Engineer: A tyrosine sits on a loop at this site on Ribonuclease H from Prevotellaceae, with a small helical binder gathered around it.

The target sequence is MTQDTSTYYVWIGGSCDYGHKERAGGAAVVIEHNGNIISRDVISDLHTTEFRMMLTLMIKVMQEIPGGSDILFLTNAAYIQNFDKTPTAKSANPDLIIQCIEEKKRHNSVGVKIVQYHKSPLLIETHDRATEAMAKTRKQFHQKNK

The starting minibinder is VDLDEFPSEEQMEMLLSFAQKGYVPPEEARELIEWVKKNDSDSPESRARLAAAIERAIERRAAQ

Modelled complex:
């Protein structure tokens, strides 16, 4: 009887308040390894997009997971499938995609699976946490402006 | 927000993201993106159409 090498399953969601000038955004992950949740994380920033936040957190996750691992990001955002595609002159977020490509080299495999939002409780959690972080960062910005 | 600061590729992905979350009918988003790709995604008309659709999605999200 052998136990397979466990893939790290990384549920990832993002949010951004495009309706306000400061464009507060957030991203969150829930990381499962061998059937257990082993980590949660959230980041936020201003003057960003949903996709920049998600790519930034993907880079952080790939840096934190031990090298030589199998990693599968789970998301409903189809754009994230571009994370490892060499940028062209028309590519969005080429700076972050270049970093993703470099971080992927440290691992055995890194992929993305598109999943249905409403059927994925951990994915819903990541979107909620990303939105919460976004809103907190927006509130802090407005407090500084009296 | 000034949507013109985003590359057209990102505008199209923003629209798809809003559609997946229910703020734009999925078929409407796909049809607009297909039209944009056929008509030069960087043209002023393409970018104006994308921006208008995204702005409507932003308003719909704010109303919820």
């Amino acid at each position: 009887m052998t136990q397979d090498t466990s893939t790290y399953y990384v549920w990832i969601g993002g949010s951004c308040d495009y309706g306000h000038k400061e464009r507060a955004g957030g991203a969150a992950v829930v990381i499962e390894h061998n059937g257990n949740i082993i980590s949660r994380d959230v980041i936020s920033d201003l003057h960003t997009t949903e996709f920049r936040m998600m790519l930034t957190l993907m880079i952080k996750v790939m840096q934190e997971i031990p090298g030589g691992s199998d990693i599968l990001f789970l998301t409903n955002a189809a754009y994230i499938q571009n994370f490892d595609k060499t940028p062209t002159a028309k590519s969005a977020n080429p700076d972050l995609i270049i970093q993703c490509i470099e971080e992927k080299k440290r691992h055995n495999s890194v992929g993305v699976k598109i999943v249905q939002y409403h059927k994925s409780p951990l994915l819903i959690e990541t979107h909620d946490r990303a939105t919460e972080a976004m809103a907190k960062t927006r509130k802090q910005f407005h407090q500084k402006n009296k | 927000v000034d949507l013109d600061e985003f590359p057209s590729e990102e505008q199209m992905e923003m629209l798809l993201s809003f559609a997946q979350k229910g703020y734009v009918p999925p078929e409407e988003a796909r049809e607009l993106i297909e039209w944009v790709k056929k008509n030069d995604s960087d043209s002023p008309e393409s970018r104006a159409r994308l921006a208008a659709a995204i702005e409507r999605a932003i308003e719909r999200r704010a109303a919820q």

What holds them together?

Analyst: Every structure and outcome here is computed, with designs judged at the modelled interface rather than measured. The binder's M14, F18 and I58 surround that tyrosine, target Y18. Its first helix also reaches target E50, F51 and Y79, while its opening loop meets R23 and T49.

Engineer: What does E13F do in the binder's first helix?

Analyst: Predicted affinity increases greatly, making this the current lead. The glutamate lay against target F51 and Y79 and hydrogen-bonded to the Y79 backbone. Phenylalanine gives up that bond, keeps both aromatic neighbours and reaches N82 and A92. This patch probably prefers an uncharged side chain.

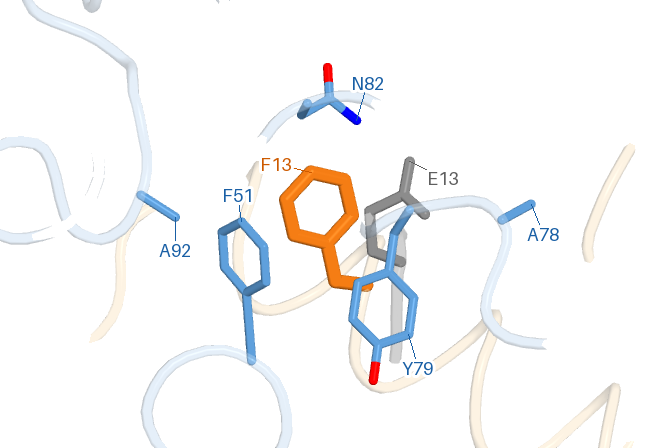
Binder E13F near target F51, Y79, N82 and A92, with the old side chain gray, the new one orange and target residues blue. Here and below, any dashes link polar atoms that lie close in one sampled model; a bond that most other predictions lack is treated as absent in the text.

Engineer: And the loop replacements V1P and D42V together?

Analyst: The variant is far inferior by the score. V1 rested on target R23, and D42 formed a salt bridge with target K90, which valine cannot do. The complex no longer models reliably, so the responsible replacement is unclear.

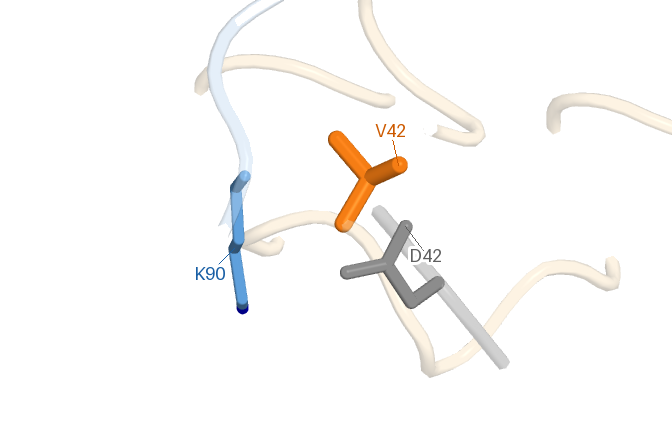
D42V near target K90, with the variant laid onto the earlier pose.

Engineer: How about F6W with F13Y?

Analyst: Predicted affinity decreases sharply. In the opening loop, F6 touched target R23 and T49, whereas tryptophan touches Y18 and T49. Y13 loses steady contact with the target, and binder V1 and E5 leave R23. The larger side chains may shift the binder, though their effects are entangled.

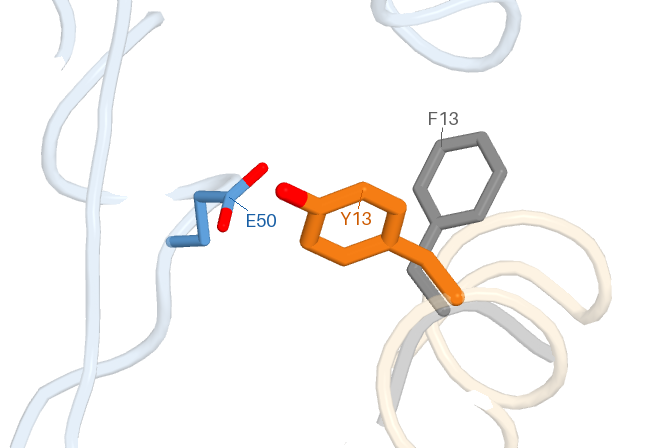
F13Y and target E50, with the old binder laid onto the new pose.

Engineer: What about V24A, in a binder loop?

Analyst: It is much inferior by the score. V24 had no lasting target contact, yet with alanine the binder's placement becomes uncertain. Valine may support the binder's own fold, but the contacts cannot establish that.

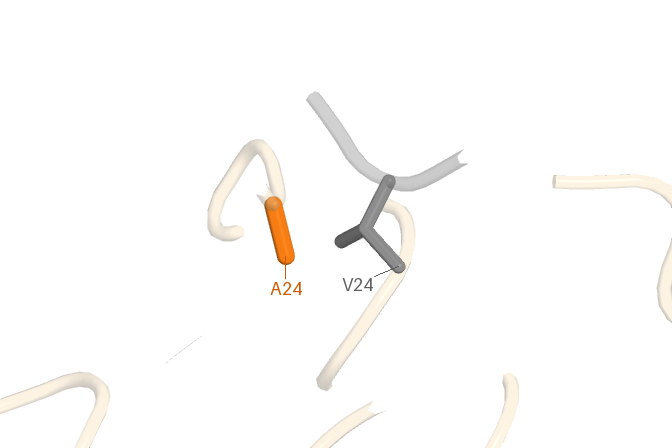
V24A, with no target residue close enough to draw.

Engineer: What comes of L16E in the first helix?

Analyst: Predicted affinity increases, and this variant becomes the current lead. Leucine made no steady target contact, while glutamate lies against target Y79. A long side chain with a polar tip may suit this edge of the interface. The gain comes despite a lost salt bridge between binder D40 and target K90.

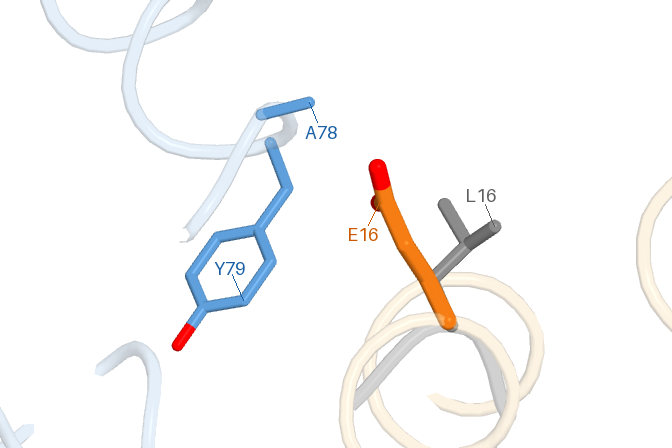
L16E beside target A78 and Y79.

Engineer: How does F6V fare?

Analyst: By the score, it is far inferior. Valine still touches target R23 and T49, but binder V1 leaves R23, and E9 and E10 stop resting on target A92. New contacts elsewhere do not compensate. The smaller side chain perhaps seats the loop less well.

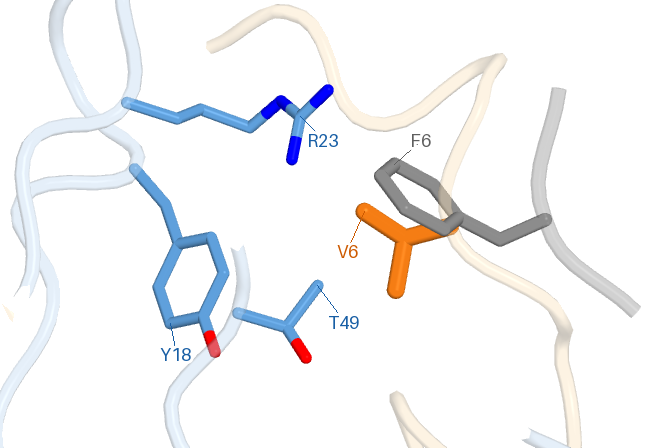
F6V among target Y18, R23 and T49.

Engineer: And F13N?

Analyst: Predicted affinity is essentially unchanged, so F13 stays. Asparagine keeps target Y79 but loses F51, while binder E16 and Q20 settle against target A78 and N76, respectively. The ring therefore seems dispensable here, and the earlier gain may owe more to removing glutamate's charge.

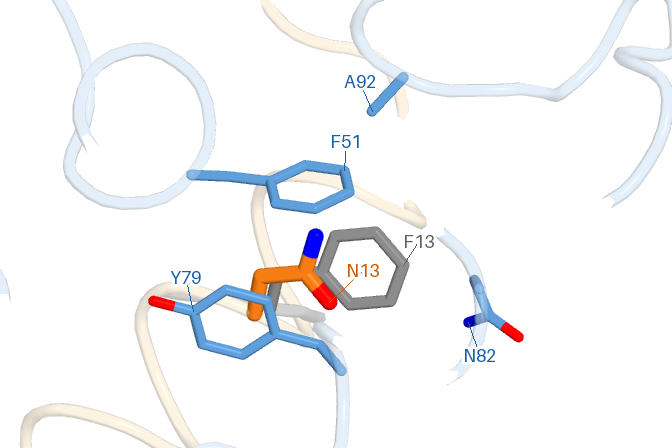
F13N near target F51, Y79, N82 and A92.

Engineer: What happens with F6D?

Analyst: There is a large decrease in predicted affinity. Aspartate forms a salt bridge with target R23 but abandons phenylalanine's packing on R23 and T49. Binder K21 also loses its salt bridge to target E50. A charge pair apparently cannot substitute for the ring's broad nonpolar surface.

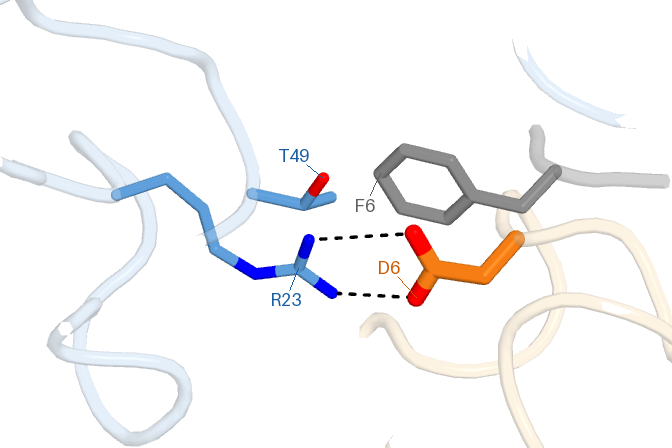
F6D beside target R23 and T49.

Engineer: What of E10Q in the first helix, with R61K in the third?

Analyst: That pair is markedly inferior by the score. E10 hydrogen-bonded to target T49 and N93. Glutamine retains the N93 bond but loses the one to T49, along with packing on F51. R61 bonded to the backbone of target C16, which lysine only grazes. Either loss could matter.

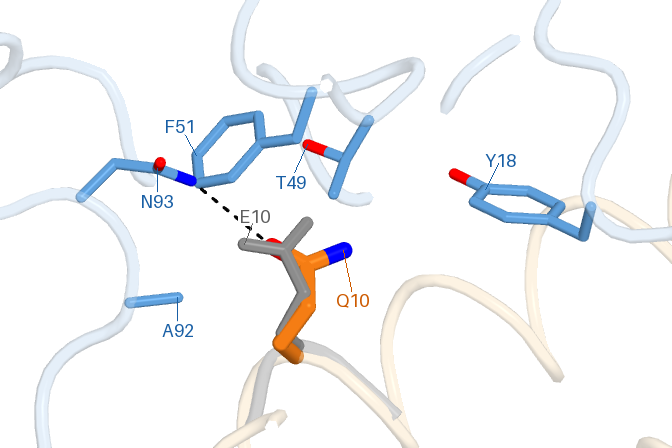
E10Q among target Y18, T49, F51, A92 and N93.

Engineer: And M12I, in the first helix?

Analyst: Predicted affinity decreases steeply. Neither side chain holds a steady target contact, and the small rearrangements elsewhere offer no clear explanation. Isoleucine branches close to the backbone and may sit less comfortably in this helix.

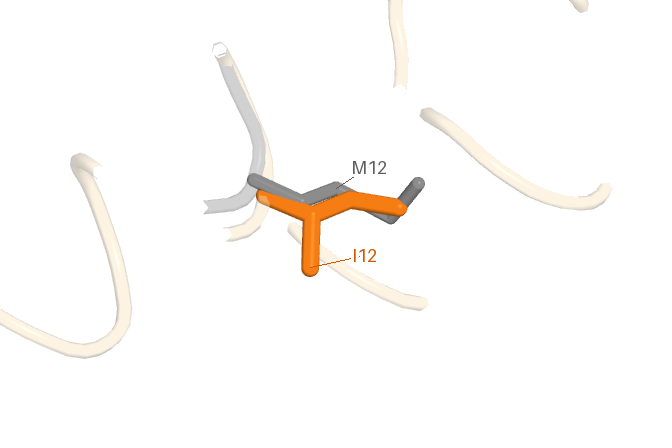
M12I, with no target residue near enough to show.

Engineer: How do Q20N in the first helix and E31D in the second turn out?

Analyst: The variant is superior by the score, and both replacements enter the current lead. The shorter N20 preserves glutamine's hydrogen bond to the backbone of target N76, and binder E16 gains packing on target A78. Position 31 stays clear of the target throughout. The helix may sit more snugly, but neither replacement can be credited alone.

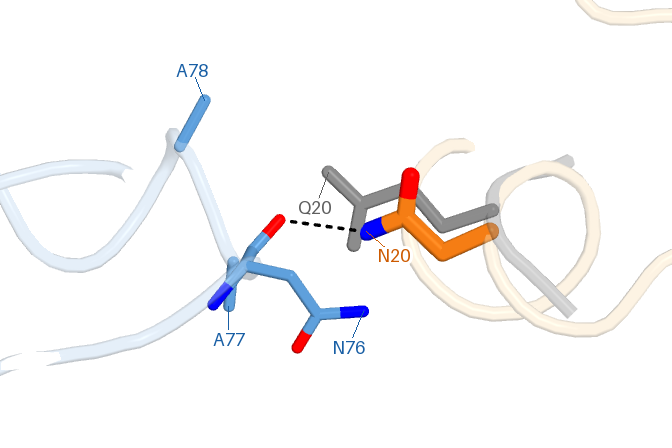
Q20N beside target N76, A77 and A78.

Engineer: What does M14R do in the first helix?

Analyst: Predicted affinity decreases heavily. Methionine lay against target Y18, and with arginine no dependable binding arrangement emerges. A charged group plausibly disrupts the nonpolar cluster around that tyrosine.

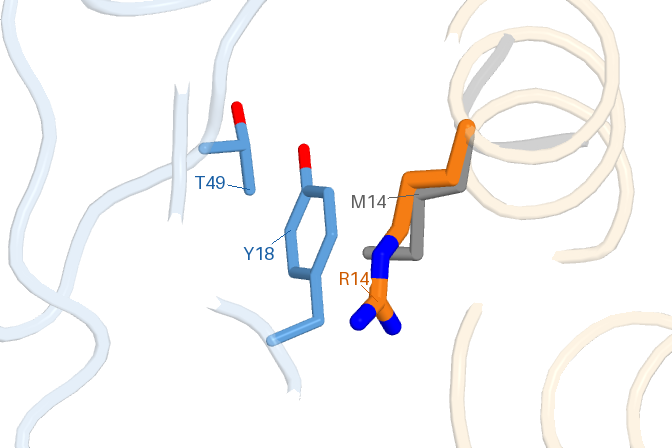
M14R near target Y18 and T49, with the variant superimposed on the earlier pose.

Engineer: And F6W by itself?

Analyst: It is inferior by the score. Tryptophan touches target R23 and T49 just as phenylalanine does, so the contacts leave the decline unexplained. Taken with valine and aspartate, it suggests that phenylalanine has the best-fitting size and shape.

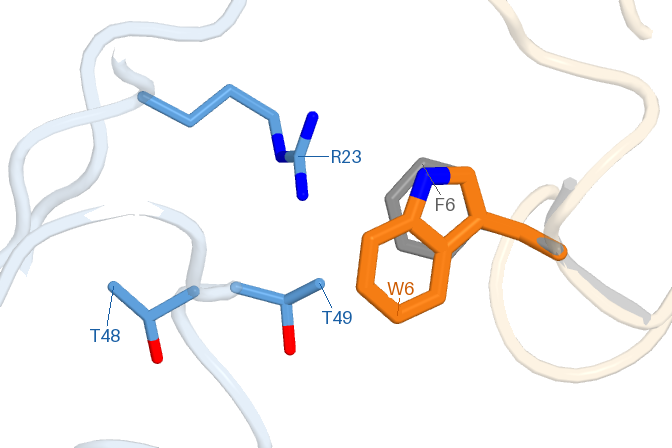
F6W beside target R23, T48 and T49.

Engineer: What about E9D with E16A, both in the first helix?

Analyst: Predicted affinity decreases substantially. E9 packed against target A92 and hydrogen-bonded to its backbone, whereas aspartate merely brushes that loop. E16 did the same at target A78 and Y79, and alanine loses those contacts. Reach seems important, though the cost cannot be divided between the two.

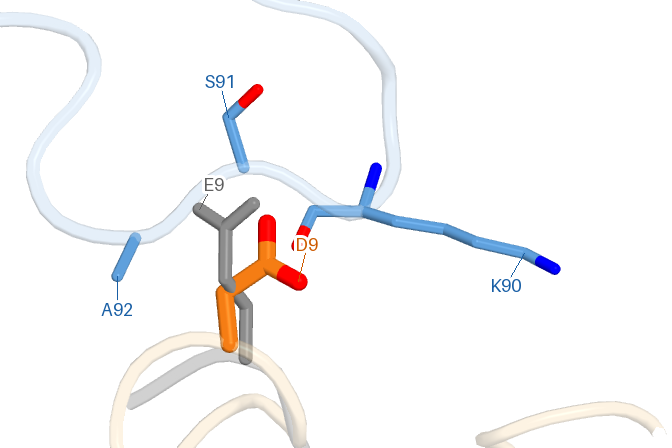
E9D near target K90, S91 and A92.

Engineer: How does E5R do in the opening loop?

Analyst: It is about level by the score, and E5 is kept. A salt bridge with target R23 gives way to two positive charges close together. That pairing evidently contributes little, perhaps because water screens it.

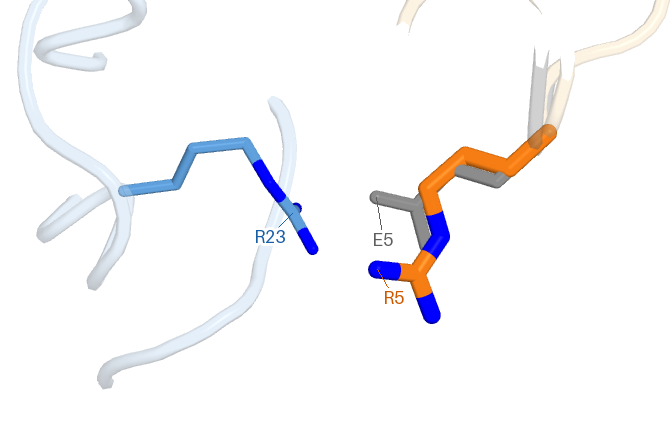
E5R beside target R23.

Engineer: And E10D?

Analyst: Predicted affinity decreases. Aspartate keeps the charge and still touches target A92, but loses the hydrogen bonds to T49 and N93 and the packing on T49 and F51. Binder E9 also slips off A92. Glutamate's extra carbon probably supplies the necessary reach.

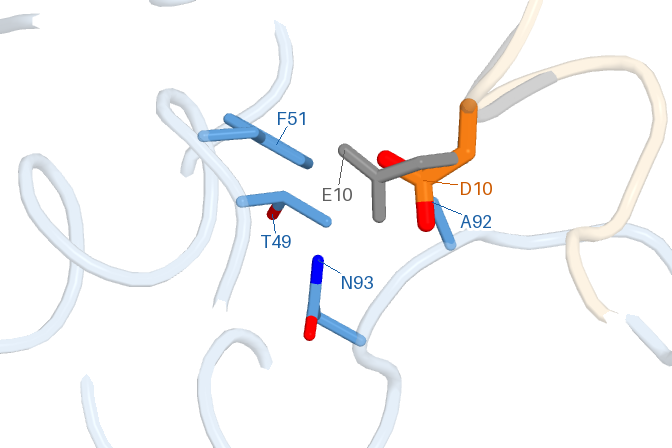
E10D among target T49, F51, A92 and N93.

Engineer: Which design is best overall?

Analyst: The one carrying E13F, L16E, Q20N and E31D. It is far superior to the start by the score, with a confidently modelled interface.

Its sequence is VDLDEFPSEEQMFMLESFANKGYVPPEEARDLIEWVKKNDSDSPESRARLAAAIERAIERRAAQ

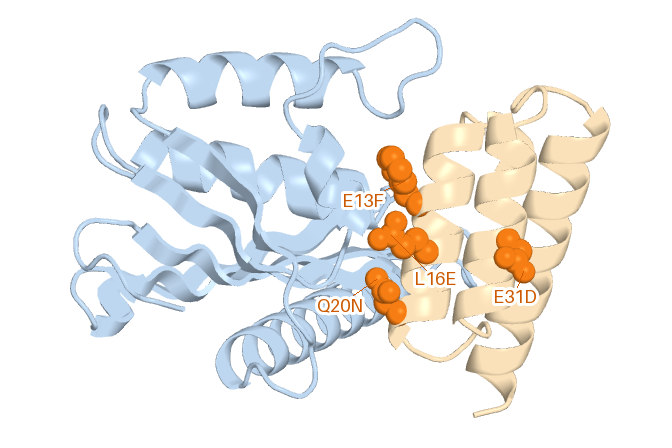
The final complex, with the target pale blue, the binder pale orange and side chains that differ from the start as orange spheres.

Engineer: So what does this target want from a binder?

Analyst: The predictions favor nonpolar packing around target Y18, supplied by binder M14, F18 and I58, and phenylalanine at binder position 6 against target R23 and T49. Position 13 does well with uncharged phenylalanine or asparagine beside target Y79. Full-length glutamates suit positions 9, 10 and 16, reaching target A92, T49 and N93, and the A78 and Y79 backbone, respectively. Binder S17 and K21 engage target E50, and N20 bonds to target N76, though none of these is tested alone.

The charge at binder position 5 appears negotiable. The predictions argue against shortening those glutamates, putting arginine at 14, or resizing or charging position 6. They also favor keeping binder M12 and V24, even though neither makes steady contact with the target.